# Nanobody substitutions against the regulator of nucleoside diphosphate kinase

Target, the regulator of nucleoside diphosphate kinase from Sunxiuqinia elliptica: MLISTIDFDKITQQLRTIEQTYYTKFEFINMLREKLGKAQKVPPQEIPSDVVTMNSVVQLKQVNTTTVLNMKLVYPEWENIREHKLSIFSALGIAVFLSRIGDEVTYSTWKKDNQIKILDIPFQPEANGHFTVKTA

Starting nanobody and first reference, numbered sequentially: EVQLVESGGGVVQPGGSLRLSCAASGSVDIILMMAWYRQAPGKQRELVALIVDESSTYSADSVKGRFTISRVNAKDTVYLQMNSLRPEDTALYYCYMYAADRGDYLEYWGQGTLVTVSS

Co-folded model of the target and the binder:
Amino acid sequence: MLISTIDFDKITQQLRTIEQTYYTKFEFINMLREKLGKAQKVPPQEIPSDVVTMNSVVQLKQVNTTTVLNMKLVYPEWENIREHKLSIFSALGIAVFLSRIGDEVTYSTWKKDNQIKILDIPFQPEANGHFTVKTA
Amino acid sequence: EVQLVESGGGVVQPGGSLRLSCAASGSVDIILMMAWYRQAPGKQRELVALIVDESSTYSADSVKGRFTISRVNAKDTVYLQMNSLRPEDTALYYCYMYAADRGDYLEYWGQGTLVTVSS
């Protein structure tokens, strides 16, 4: 599992801010910490084009349905669900982060477990030469 | 099809509290978020609070610190706890769900519950 140094540094910085502001434990945040701890850090130029990175647009399918959704994985200040911009600090956001095209991931919200397949990454910043933090 | 049913509205004095409930019946493939909106007479409908999951919530600046959106685990029910109510909070409060179902993005609205804050 590979993470760009840019994404690692910014997510780590924002986690410190969340922990200082909200001292209650968030169970899904532990899942993000596990991903960050296990992922190999590489320069953004070395991220494979089939990895979900920050500011990627991803196409997702709920398994066993015809439902497909497109979302952009963003930092919290850019979250807008009706514009399909989903924060990294959400159950779905964490589940798809660093996953690859073809992966199936599970996340639980509301009263059911959801199984989601990564169908495609129509836009990945790194694949398009965007190696900086400022995109939303 | 999903139906959203609000309850808990009523008449309350300034400084009082109310708790609104919204129960969802039916099912969709993916619930993306639920929210409370409000509309005062002659005004545009405005977002009050939204919830994506238990730890991902937002409240409008006009109600921040006074209103809290929440849900109970394993339920399709959201709550709006409204404290320190002011006359300007008087409005029809709507439950809202944004979802993905059967290949479409769908919006669902409740019929609304009236909150009146008056001395």

All structures and binding effects here were computed, so they are plausible guesses rather than measurements.

## M34K and A100S

Binder M34 in CDR1 rested against target W110, while A100 in CDR3 grazed target T67 and L69. When the substitutions were modeled, the complex was greatly destabilized. No reliable pose emerged; placing a charge at a hydrophobic contact may have hurt.

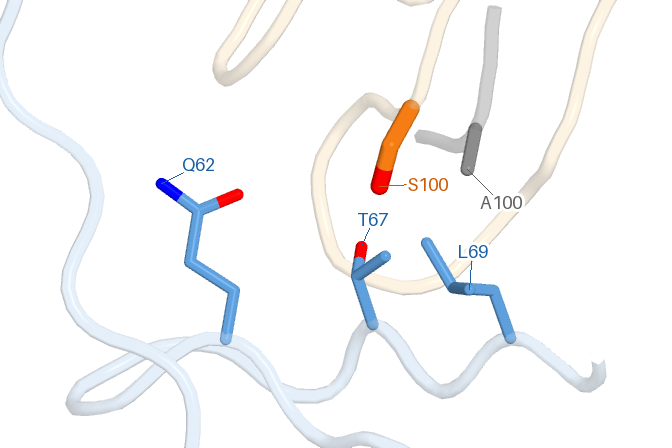
A100S, overlaid on the reference pose, with the old side chain gray, the new one orange and target Q62, T67 and L69 blue. The close-ups each come from a single predicted structure, whose polar contacts are dashed; some don't hold up in repeat predictions, and the text doesn't count them.

## D29G and E107Q

D29 in CDR1 hydrogen-bonded to target T67, Q62 and K112, and E107 in CDR3 formed a salt bridge with target R82. Basically, the pair pushed predicted binding sharply downward. The candidate could not be placed confidently, perhaps because two anchoring carboxylates were gone.

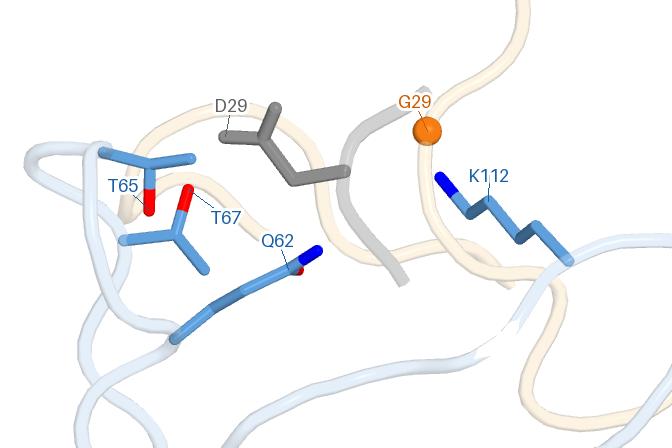
D29G, overlaid on the reference pose, near target Q62, T65, T67 and K112.

## S55E and E107Y

S55 in CDR2 lay against target F26 and F28; binder E107 paired with target R82. The predicted effect was much weaker binding. The pose was uncertain, but glutamate plausibly suited the phenylalanines poorly, and tyrosine could not supply the salt bridge.

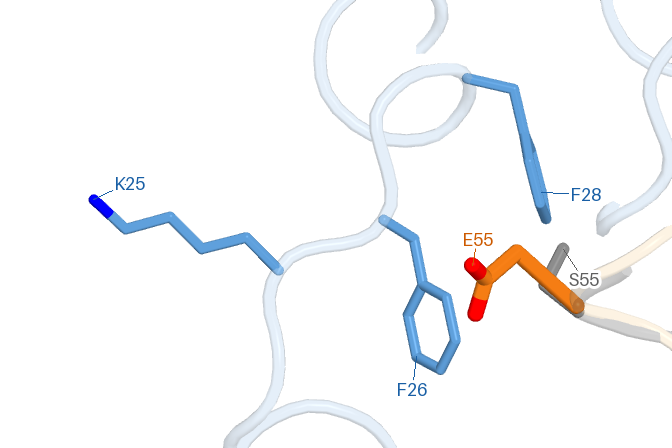
S55E, overlaid on the reference pose, near target K25, F26 and F28.

## S56Q and G103W

S56 in CDR2 brushed target E79 and F89, and G103 in CDR3 brushed target T66 and T67. These substitutions were predicted to leave the nanobody binding less tightly. Without a dependable pose, crowding by the larger side chains remained a guess.

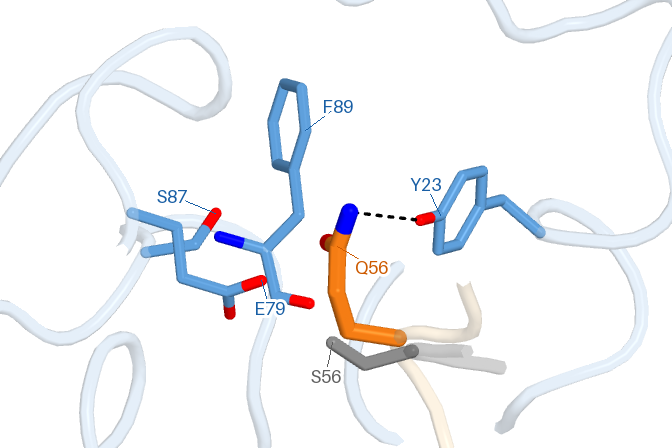
S56Q beside target Y23, E79, S87 and F89.

## S55M and Y98F

Binder S55 contacted target F26 and F28. Y98 in CDR3 lay against target I81, R82 and H84, hydrogen-bonding to the histidine. The modeled complex was greatly stabilized, and this candidate became the reference.

M55 met target F28, I29 and F89, while F98 kept the packing without the hydrogen bond. Framework D76 lost its salt bridge to target K111. Methionine's hydrophobic reach may have outweighed these losses, though neither substitution was tested alone.

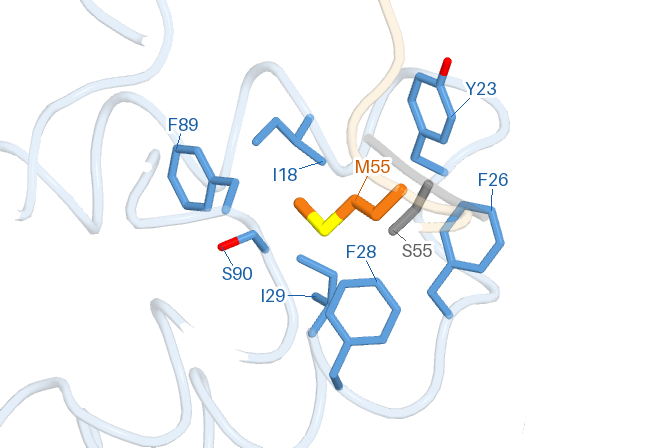
S55M among target Y23, F26, F28, I29 and F89.

## L32I and F98L

L32 in CDR1 skimmed target L69 and I81; binder F98 covered target I81, R82 and H84. In essence, the pair drove predicted binding far downward. No trustworthy pose resulted, possibly because leucine lacked the ring's broad packing surface.

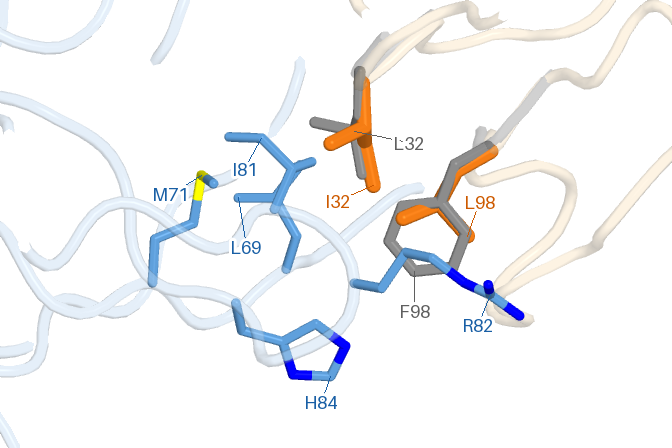
F98L and L32I, overlaid on the reference pose, near target L69, I81, R82 and H84.

## R102G and G103H

In CDR3, R102 made a backbone hydrogen bond to target T67, and G103 grazed target T66, T67 and V68. The predicted effect was stronger binding, and both substitutions were carried forward.

G102 kept that bond and added a backbone-to-backbone bond with target V68, against which H103 packed. Glycine's flexibility may have let the loop align with the target strand.

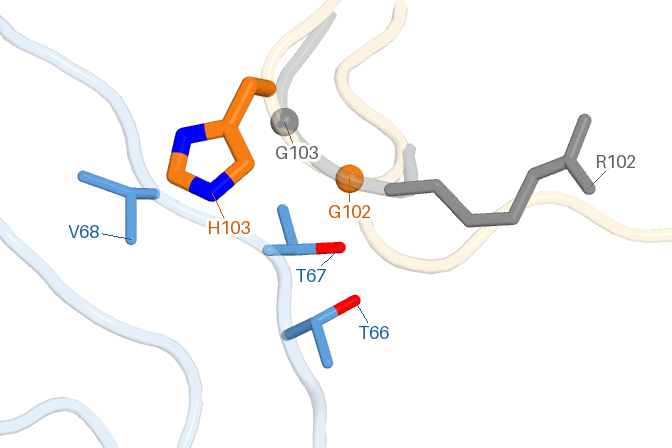
R102G and G103H alongside target T66, T67 and V68.

## E54F and S56T

In CDR2, E54 scarcely reached target F28, while S56 now hydrogen-bonded to target E79. As modeled, the candidate bound far less tightly. F54 found no consistent partner and T56 lost the bond, suggesting that a useful polar contact had been traded for unused bulk.

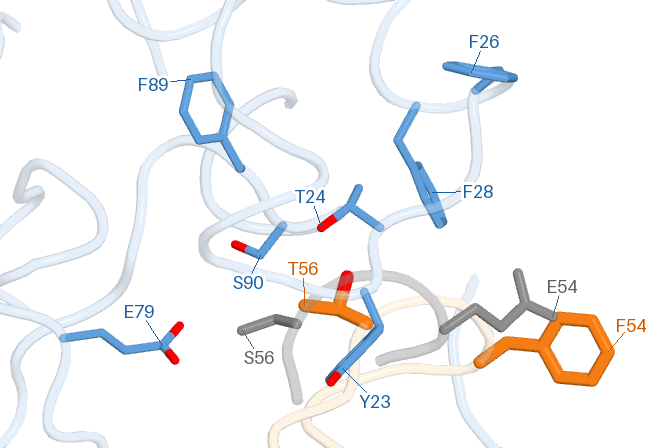
S56T and E54F with target Y23, F28, E79, F89 and S90.

## L32Y and H103R

Binder L32 lightly touched target L69 and I81, and binder H103 leaned on target V68. When this pair was modeled, the complex was strongly destabilized. The pose was too uncertain for contacts to explain why.

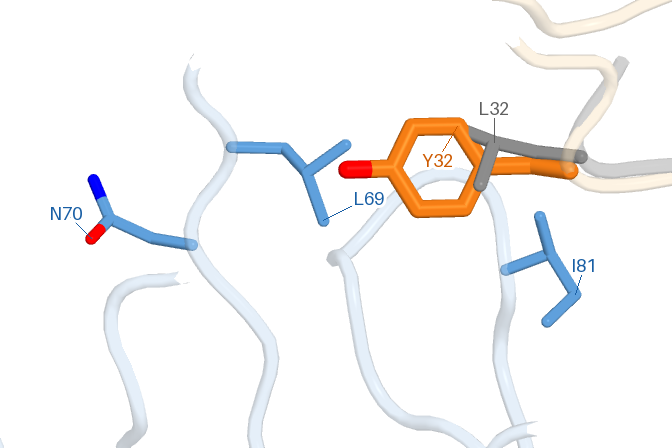
L32Y near target L69, N70 and I81.

## F98L and G102S

Binder F98 sat against target I81, R82 and H84, while the binder backbone at G102 bonded to target T67 and V68. Overall, the substitutions pushed expected binding steeply downward. S102 kept both bonds and added one to target T66, but L98 lost target H84, making the missing ring the likelier cause.

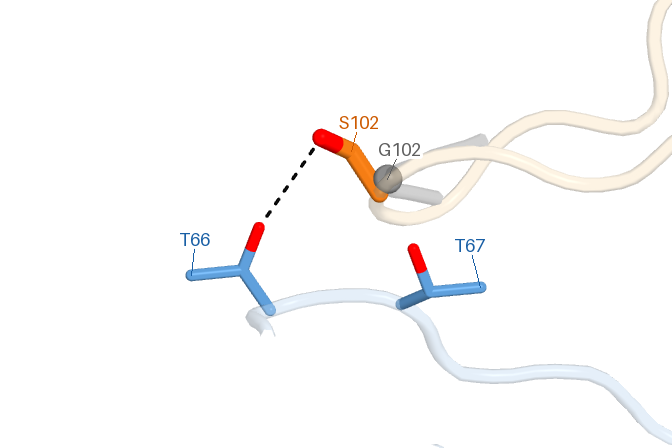
G102S beside target T66 and T67.

## I31T and Y96L

I31 in CDR1 contacted target W110; Y96 in CDR3 packed against and hydrogen-bonded to target R82. The computed result was weaker binding. Both replacements retained their packing partners, but L96 could not form the hydrogen bond. That loss, or threonine's smaller hydrophobic surface, may have been responsible.

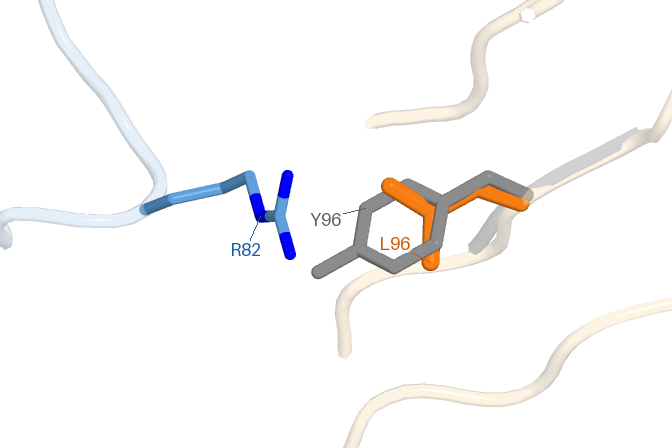
Y96L next to target R82.

## I30F and L50T

I30 in CDR1 rested on target Q62 and T67, and L50 in CDR2 grazed target E79. The pair was predicted to leave the nanobody binding more tightly, and the candidate became the reference.

F30 contacted target Q62 and I116, while T50 had no stable partner. Binder L32 also gained target M71, and binder M55 gained target Y23. The ring may have fitted the target strands better, although an indirect contribution from T50 remained possible.

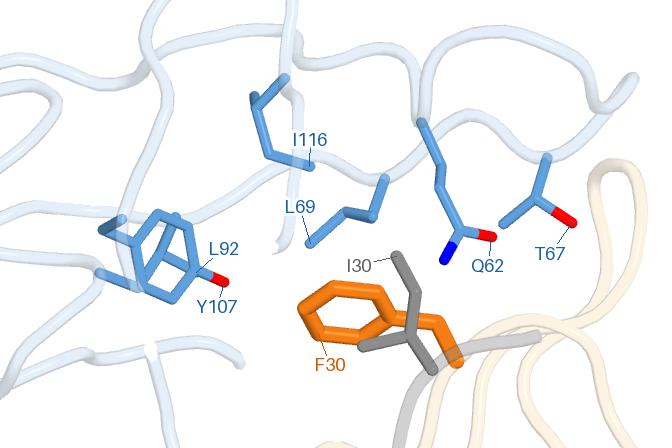
I30F among target Q62, T67, Y107 and I116.

## M33F and M55R

M33 in CDR1 touched target I81 and R82; binder M55 nestled among target Y23, F26, F28 and I29. In the model, the complex was severely destabilized. F33 kept both partners. R55 gained a salt bridge to target E27 but lost Y23 and I29, suggesting that charge pairing could not replace hydrophobic coverage.

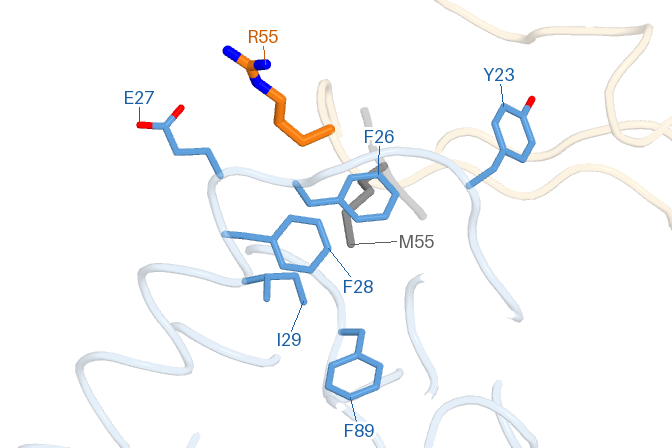
M55R with target Y23, F26, E27, F28 and I29.

## D53F and Y96D

D53 in CDR2 hydrogen-bonded to the backbone of target A91, and binder Y96 both bonded to and lay against target R82. Basically, predicted binding was pushed far downward. F53 exchanged its bond for contact with target L86 and L92, while D96 formed a salt bridge with R82. These gains apparently did not offset the lost backbone bond and aromatic packing.

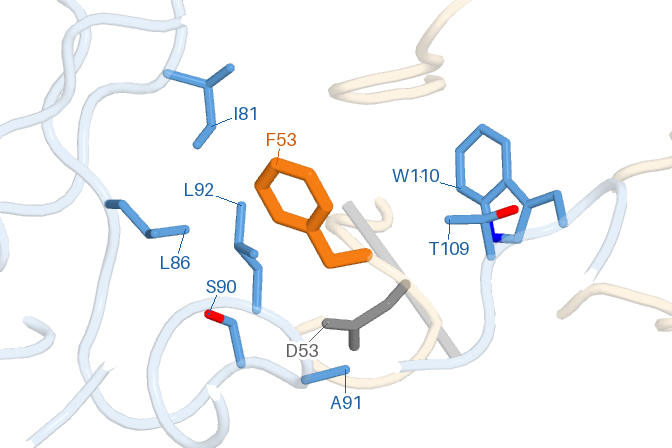
D53F near target L86, A91 and L92.

## S56G and F98N

Binder S56 hydrogen-bonded to target E79 and touched target S90; binder F98 covered target I81, R82 and H84. The predicted effect was much weaker binding. G56 made no lasting contact, N98 only grazed I81 and R82, and binder E54 lost target T109 and W110. The smaller side chains presumably left both patches poorly engaged.

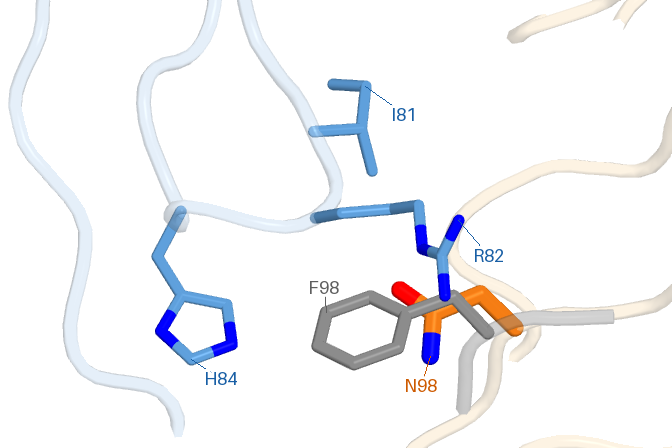
F98N beside target I81, R82 and H84.

## The resulting design and the target's preferences

The best design carried I30F, L50T, S55M, Y98F, R102G and G103H, and was predicted to bind far better than the start, with a confidently modeled interface.

Final sequence: EVQLVESGGGVVQPGGSLRLSCAASGSVDFILMMAWYRQAPGKQRELVATIVDEMSTYSADSVKGRFTISRVNAKDTVYLQMNSLRPEDTALYYCYMFAADGHDYLEYWGQGTLVTVSS

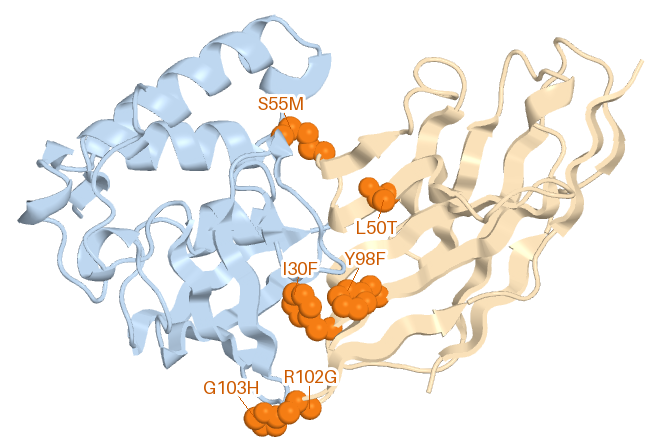
The whole final complex, with the target pale blue, the binder pale orange and side chains differing from the start as orange spheres.

Because substitutions came in pairs, individual preferences remained inferences. The predictions favored hydrophobic methionine at binder position 55 against target Y23, F26, F28 and I29, and phenylalanine at both 98, against target I81, R82 and H84, and 30, against target Q62 and I116. They also favored binder G102 and H103 along target T67 and V68.

The polar contacts that appeared worth preserving were binder D29 with target T67, D53 with the target A91 backbone, S56 with target E79, and Y96 and E107 with target R82. The predictions disfavored candidates that put charge at binder position 34 or 55, removed the ring at 96 or 98, or gave up these polar contacts, even when a new salt bridge formed.